A loop serine was the most distinctive residue of the site on the target, the methylated-DNA--[protein]-cysteine S-methyltransferase of a Thermotogota bacterium. Tyrosine, valine and glutamine side chains of the starting design, an 85-residue minibinder, converged on it, while much of the remaining interface lay across the target's strands.

Target sequence: MIGIIPAAPGSVRIHVIDGALVRVELLNERLEAVPLHPFTEEFREYLQGRRSSFNLPFAFSTISATPFQEKVFRVVSTIPYGEVLTYSEVGRRIDPERGTKLARAVGQALKKNPLPIVIPCHRVVGKGDLGGFSPSLSWKVFLLNLERGTSKAVNEL

Starting binder sequence: SVRAAAEALAERARRGPPTPDELYEAVQRMIDAFFEELARRGDPRRLSPDDEQLLRLIVQQGKAIDRGPDAALEELERTLRFLDQ

Folding the sequences together gives this model.
């Protein structure tokens, strides 16, 4: 099952199998909306700045996360709406003694995040920069500004 | 392609049981290949019944890893059989 939600940078396309979210795609193309209750309503509310968290079913087994990727995704999911951590800070949450050395591995795990927005990898930034983001830094800037409420975060045509 | 990724795992498994990390990475490669193929073709608003079933099989393969490599390889055989239809 597919849902599509328009957003200012393009579109969010979601895939649901057996009632569980299995993929979220951030697309630069603006696609026509496709409703998928209750999934698309929650994404639309978030993209409008009216929702700060999700109540959508997924499981780490469903998204095939490695044990290390799961640790990263669990820590990242604890970062509050409108806040950020650095890659090193995420690493230290995983391993307090050696976690600073994990910053690169954390970044690699987040590149493979199949559920952006829901697993809020956009809340992880570099020291003194934004770091990377797929499909583009425009998406990361949009999501960060939306959560901080500091700009005109609207669905523009 | 999904087939190329599935066949690579099957070839790897002939040399001995894959590790859990190798199984997770192989399933991730299958999922990535699935969405890359989908992006090049098809209706961006729908999955065909065959594409939906293939995605379900790949997801089931990922779930099976927790039951051990034999269960994961059993699901791989189902995926390869489906691709051969």
């Amino acid at each position: 099952m597919i849902g599509i939600i328009p957003a200012a940078p393009g579109s969010v396309r979601i895939h649901v199998i057996d009632g569980a979210l299995v993929r979220v795609e951030l697309l630069n193309e603006r696609l026509e909306a496709v409703p998928l209750h209750p999934f698309t309503e929650e994404f639309r509310e978030y993209l409008q700045g009216r929702r700060s968290s999700f109540n959508l079913p997924f499981a780490f087994s469903t998204i095939s996360a490695t044990p290390f990727q799961e640790k990263v995704f669990r820590v990242v999911s604890t970062i509050p709406y409108g806040e950020v951590l650095t890659y090193s800070e995420v690493g230290r949450r995983i391993d307090p003694e050696r976690g600073t050395k994990l910053a690169r591995a954390v970044g690699q795990a987040l590149k493979k995040n199949p559920l952006p927005i829901v697993i809020p990898c956009h809340r992880v930034v570099g020291k003194g920069d934004l770091g990377g983001f797929s499909p583009s830094l425009s998406w990361k800037v949009f999501l960060l500004n939306l959560e901080r409420g500091t700009s005109k975060a609207v669905n523009e045509l | 392609s999904v087939r190329a990724a599935a066949e690579a795992l099957a070839e790897r498994a002939r040399r001995g049981p894959p590790t859990p990390d190798e199984l997770y990475e192989a399933v991730q490669r299958m999922i990535d290949a699935f969405f890359e193929e989908l992006a090049r073709r098809g209706d961006p608003r729908r999955l065909s019944p065959d594409d939906e079933q293939l995605l379900r099989l790949i997801v089931q393969q990922g779930k099976a890893i927790d039951r051990g490599p034999d269960a994961a390889l059993e699901e791989l055989e189902r995926t390869l059989r489906f691709l051969d239809q």

All structures and effects on binding were computed rather than measured. Each step made substitutions in the current lead, the best binder up to that point.

## Step 1: Q28A

Binder Q28, in helix 2, hydrogen-bonded to target Q69 and to the backbone of that serine, S64. With Q28A engineered into the binder, the target was predicted to find it a far looser partner. No reliable pose emerged, probably because alanine can form neither side-chain hydrogen bond, and the starting design was retained.

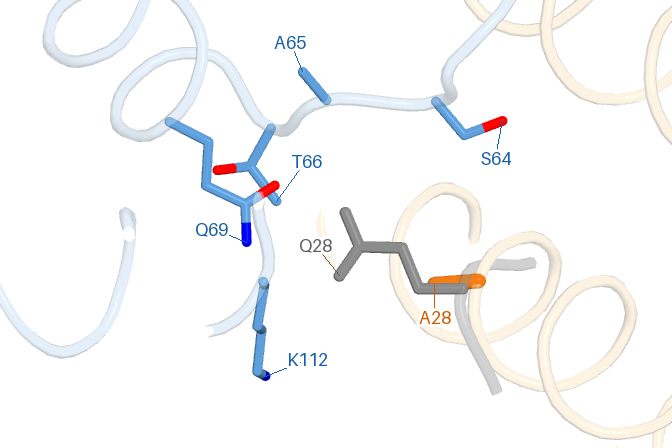
Q28A, with the old side chain in gray, the new one in orange and target residues including S64 and Q69 in blue. Only one of the repeated predictions is pictured each time, with dashes for its possible hydrogen bonds; only those that persist from model to model count as bonds in the text.

## Step 2: D32N/L47D/E52Y

Binder D32, in helix 2, formed a salt bridge with target R23, loop residue L47 rested on target I2, and E52, in helix 3, grazed target M1 and I17. The predicted effect of D32N/L47D/E52Y on binding was strongly unfavorable, and the set was dropped. N32 hydrogen-bonded to R23, D47 stayed against I2, and Y52 met I17 and bonded to the backbone of target D18. Losing a charge pair or placing a carboxylate against isoleucine could each have been costly.

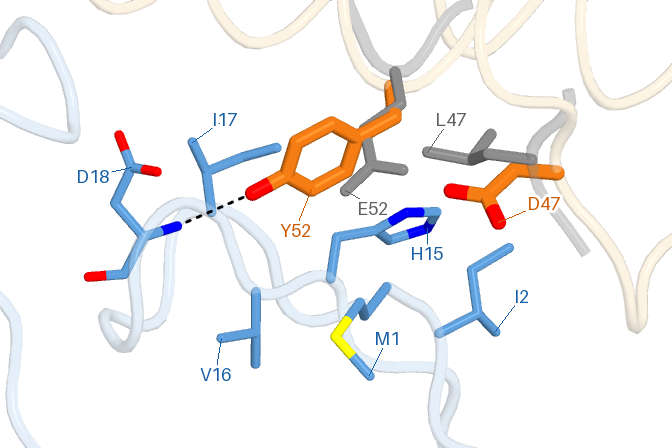
E52Y and L47D with target M1, I2, H15, I17 and D18.

## Step 3: K63L

Binder K63, in helix 3, lay against target S61 and T62. For K63L, the computed call was far worse. The variant could not be placed with confidence and was discarded. These hydroxyl-bearing target residues may suit a long side chain with a polar tip better than a branched hydrocarbon.

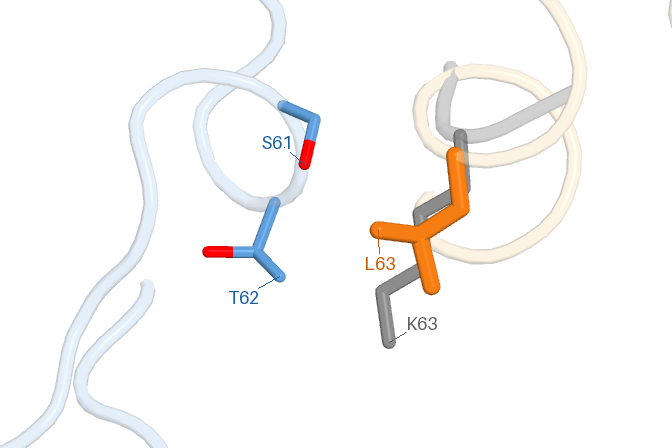
K63L with target S61 and T62.

## Step 4: D21N/L47Y/K63L

Binder D21, in helix 2, brushed target T66 and P67, while L47 met target I2 and K63 met target S61 and T62. Introducing D21N/L47Y/K63L was predicted to make a much looser partner, so the current lead stood. Again no dependable pose was found. K63L had been enough to cause this alone, so little could be learned about its companions.

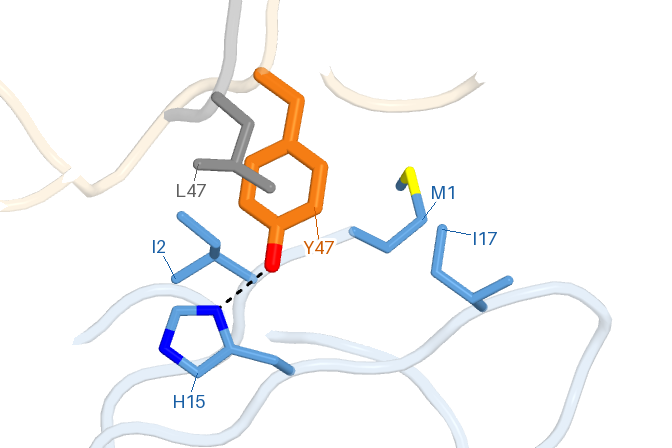
L47Y with target M1, I2, H15 and I17.

## Step 5: R45K

In the binder's loop, R45 lay across target I4 and V34 and formed a salt bridge with target E32. The modelled effect of R45K on binding was unfavorable, and arginine was kept. Lysine touched E32 and V34 without the salt bridge or the I4 contact, and the backbone hydrogen bond from binder P44 to target R13 disappeared. Charge alone apparently could not replace arginine's reach and broad guanidinium group.

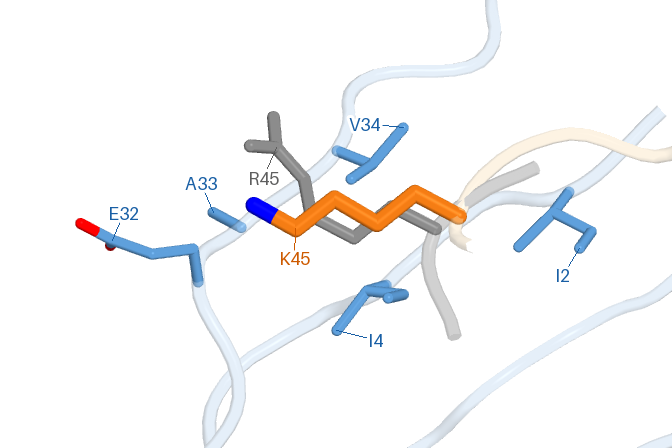
R45K with target I4, E32 and V34.

## Step 6: L38M/D66E

Binder L38, in helix 2, scarcely reached target H15, and D66, in helix 3, was equally marginal at target S61. The predicted call on L38M/D66E was better, and this variant became the current lead. M38 packed against target R13 and H15, whereas E66 still only skimmed S61. Flexible methionine may have fitted the strand surface more closely, although neither substitution was tested alone.

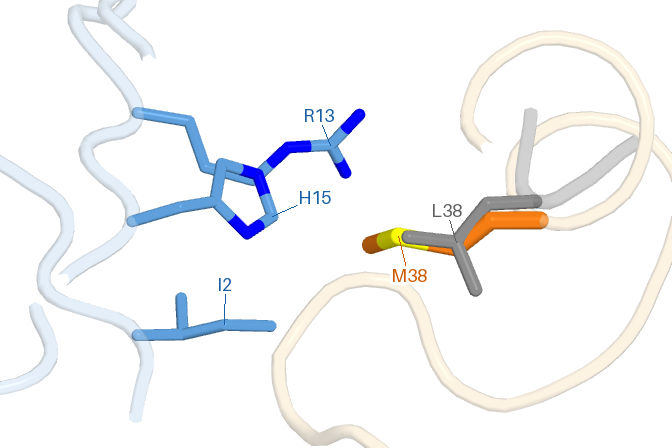
L38M with target I2, R13 and H15.

## Step 7: L47Y/K63R

Binder L47 still rested on target I2, and K63 on target S61 and T62. With L47Y/K63R built in, the target was expected to find an essentially unchanged partner, and the pair was not adopted. Y47 spread over target M1, I2 and H15, hydrogen-bonding to the histidine, while R63 bonded to T62 and binder M38 reached I2. Arginine plausibly preserved lysine's polar role, but the added contacts brought no evident benefit.

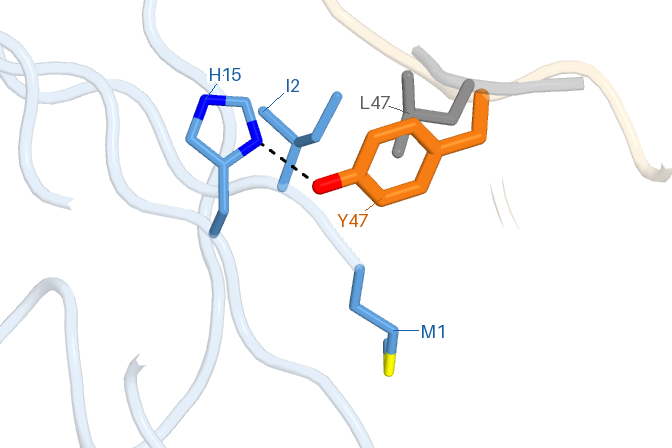
L47Y with target M1, I2 and H15.

## Step 8: F35Y/P44L

Binder F35, in helix 2, packed against target H15 and R23. Loop residue P44 touched target L31 and bonded through its backbone to target R13. The computed effect of F35Y/P44L on binding was severely unfavorable, and both were rejected. No credible pose remained. The added hydroxyl may have crowded the strands, or removing proline may have loosened the binder's loop.

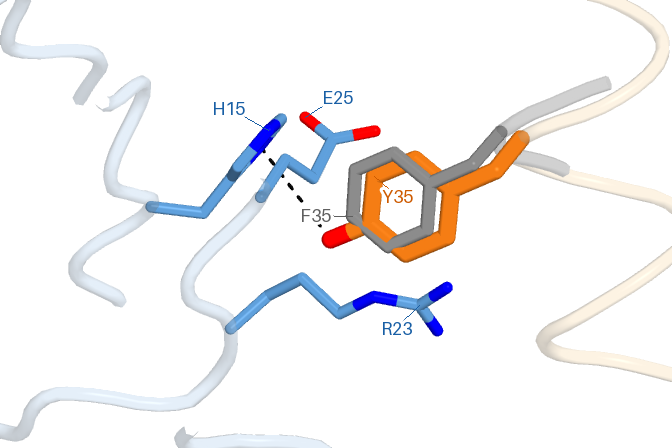
F35Y with target H15, R23 and E25.

## Step 9: I31F

Binder I31, in helix 2, made only glancing contact with target R23. For I31F, the modelled call was better, and the substitution joined the current lead. The ring lightly touched target R23, T62, I63 and S64. It may have filled spare room between the target's strand and the segment leading to the serine, though such light contacts explained the gain only in part.

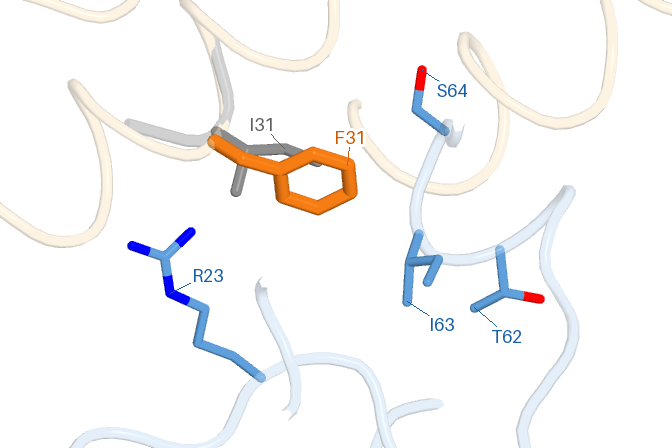
I31F with target R23, T62, I63 and S64.

## Step 10: L47Y

The binder's loop leucine, which lay on target I2, was next replaced on its own. Engineering in L47Y was predicted to leave the binder about as tight a partner as before, so leucine stayed. Tyrosine again covered target M1, I2 and H15 and hydrogen-bonded to H15. That bond may merely have repaid the cost of removing water from the polar groups.

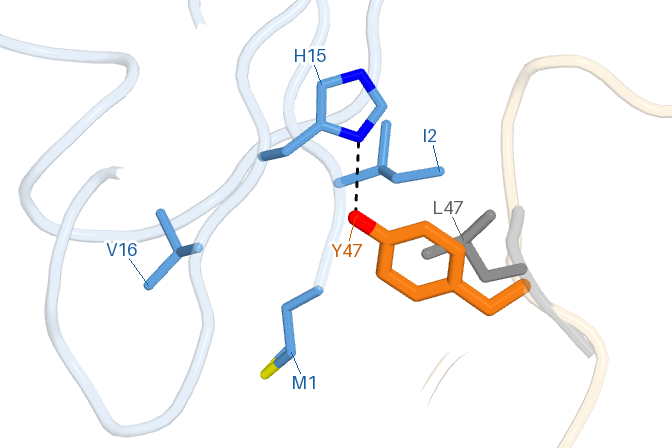
L47Y with target M1, I2, H15 and V16.

## Step 11: E25R

Binder E25, in helix 2, only grazed target T66. The predicted effect of E25R on binding was essentially null, and it was not carried forward. Arginine made similarly faint contact with target Q69, suggesting that the position was too peripheral for charge reversal to matter.

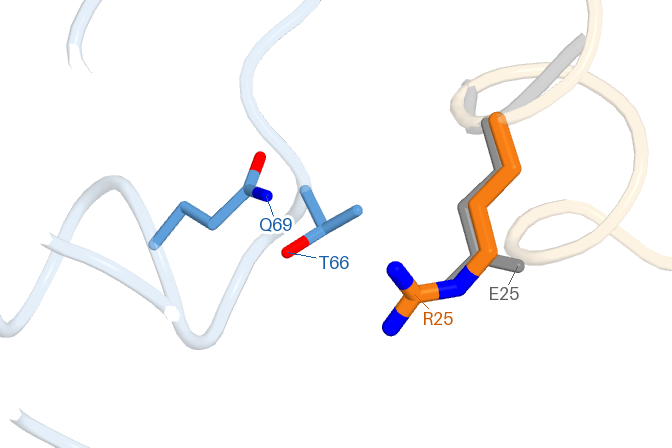
E25R with target T66 and Q69.

## Step 12: L47Y/K63R

This pair was revisited with F31 present, replacing the binder's leucine on target I2 and its lysine on target S61 and T62. The computed call on L47Y/K63R was no appreciable difference, leaving the current lead in place. The hydrogen bonds to target H15 and T62 recurred, and binder V59 met target I17. Both replacements again appeared to be tolerated alternatives.

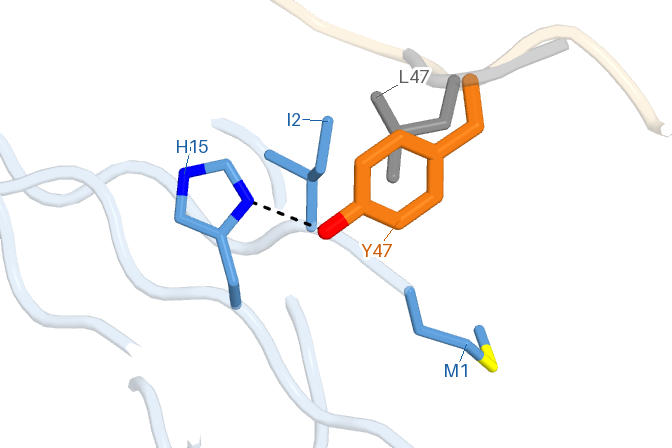
L47Y beside target M1, I2 and H15.

## Step 13: A39R/L47Y/G62A

Binder A39, in helix 2, had no persistent target contact, L47 lay on target I2, and G62, in helix 3, skimmed target S61 and S64. With A39R/L47Y/G62A, the target was predicted to find a tighter partner, and all three entered the current lead.

R39 formed a salt bridge with target E25, Y47 repeated its earlier contacts, and A62 nestled against target T62 and S64. Binder Q28, V59 and E66 gained packing on target S64, I17 and S61, respectively, while binder K63 left S61 and E52 lost a bond to the target M1 backbone. Since L47Y alone had been neutral, the new charge pair or the helix-favoring alanine probably contributed, but their shares were unresolved.

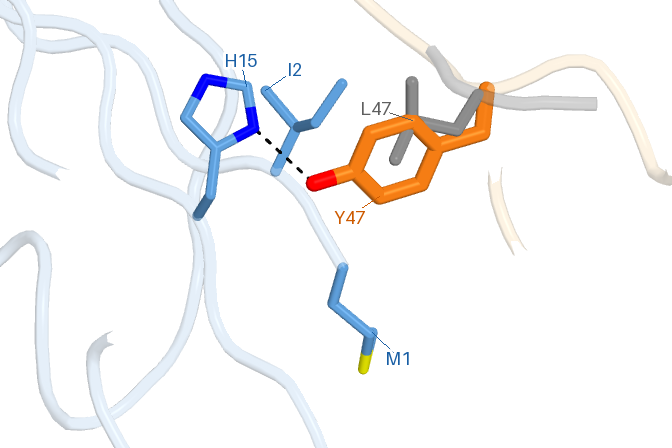
L47Y alongside target M1, I2 and H15.

## Step 14: E25K/R56S/A62Q

Binder E25 brushed target T66, and A62 sat against target T62 and S64. R56, in helix 3, lay on target I17 and paired with target D18. The modelled effect of E25K/R56S/A62Q on binding was about null, and none was kept.

K25 had no lasting contact and S56 lost the salt bridge, but Q62 hydrogen-bonded to the backbone of target I63 and A65. Binder Y24 lost its hold on target S64 and A65, while gains elsewhere included a salt bridge from binder D32 to target K112. Gains and losses may have cancelled.

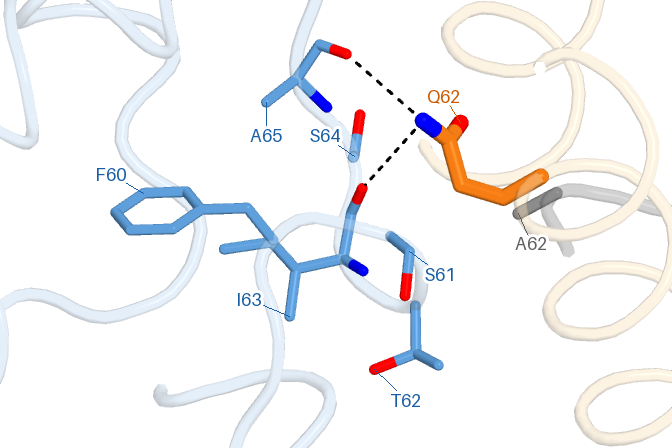
A62Q with target T62, I63, S64 and A65.

## Step 15: F35D/R45H

Binder F35 covered target H15 and R23, while R45 engaged target I4, E32 and V34. For F35D/R45H, the predicted call was far worse. The variant had no trustworthy pose and was set aside. Aspartate lacks the ring's packing surface, and histidine is shorter than arginine and mostly uncharged, so either could have been responsible.

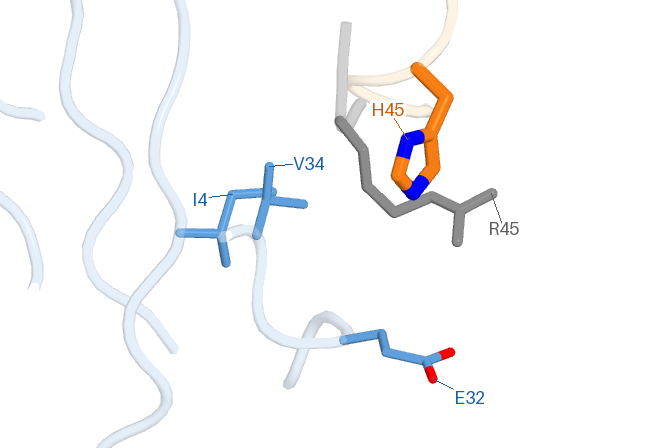
R45H with target I4, E32 and V34.

## Step 16: D21L

Binder D21 lay at the edge of the interface, just reaching target T66 and P67. Introducing D21L was expected to give a practically unchanged partner, and aspartate was retained. Leucine settled against T66, but a small contact at the rim probably buried too little surface to matter.

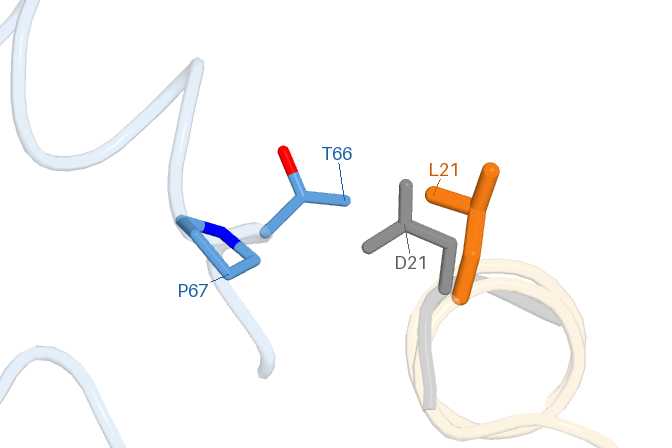
D21L with target T66 and P67.

## Step 17: P44A/Y47R/A62T

Binder P44 engaged target R13 and L31, Y47 covered target M1, I2 and H15, and A62 met target T62 and S64. The computed effect of P44A/Y47R/A62T on binding was strongly unfavorable, and the set was rejected. The binder adopted a different pose, with A44 lacking stable contact, R47 on target Q48, and T62 on target S138 and V141. These contacts probably reflected loss of the original fit, which could not be traced to one substitution.

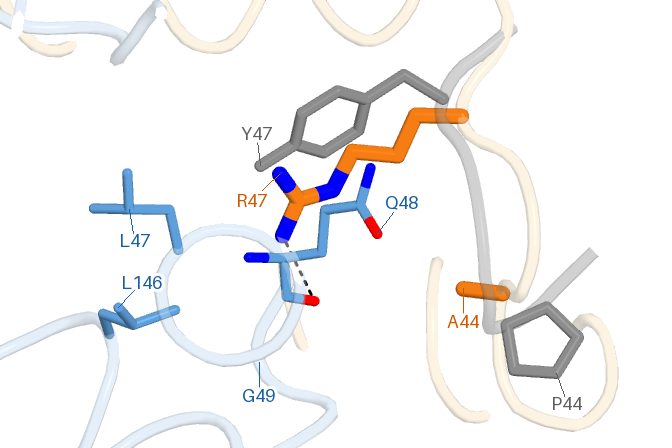
Y47R and P44A, with the old binder laid onto the new pose, near target L47, Q48, G49 and L146.

## The final design and the preferences of the site

The best design came from step 13 and carried I31F/L38M/A39R/L47Y/G62A/D66E. It was predicted to bind far better than the starting design, with a confidently modelled interface.

Final binder sequence: SVRAAAEALAERARRGPPTPDELYEAVQRMFDAFFEEMRRRGDPRRYSPDDEQLLRLIVQQAKAIERGPDAALEELERTLRFLDQ

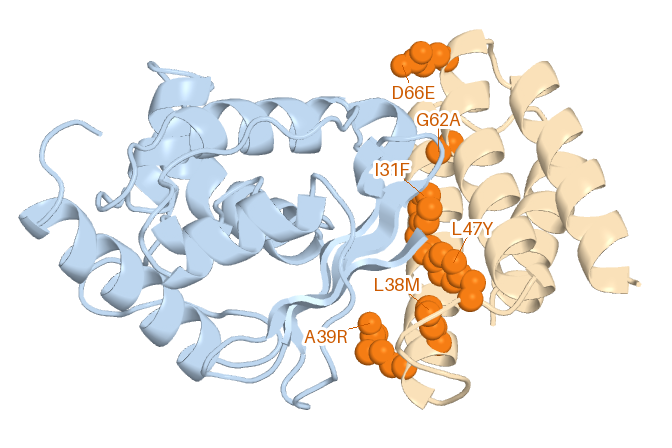
The final complex, with the target in pale blue, the binder in pale orange and side chains that differ from the start as orange spheres.

Around target S64, the predictions favored a hydrogen-bonding glutamine at binder position 28, flanked by the packing of Y24 and V27, with phenylalanine at 31. Across the target's strands, the favored design placed nonpolar F35 and M38 against target H15, L55 and V59 against target I17, and complementary charges at 32, 39 and 56 opposite target R23, E25 and D18. Most of these were not tested individually.

In the binder's loop, the predictions favored arginine at 45, accepted leucine or tyrosine at 47, and disfavored both combinations that removed P44. In helix 3, they were compatible with alanine or glutamine at 62 and a long, basic side chain at 63. Rim positions 21 and 25 offered little. They argued directly against alanine at 28, lysine at 45 and leucine at 63 and, from combined substitutions only, against replacing F35 or putting a charge at 47.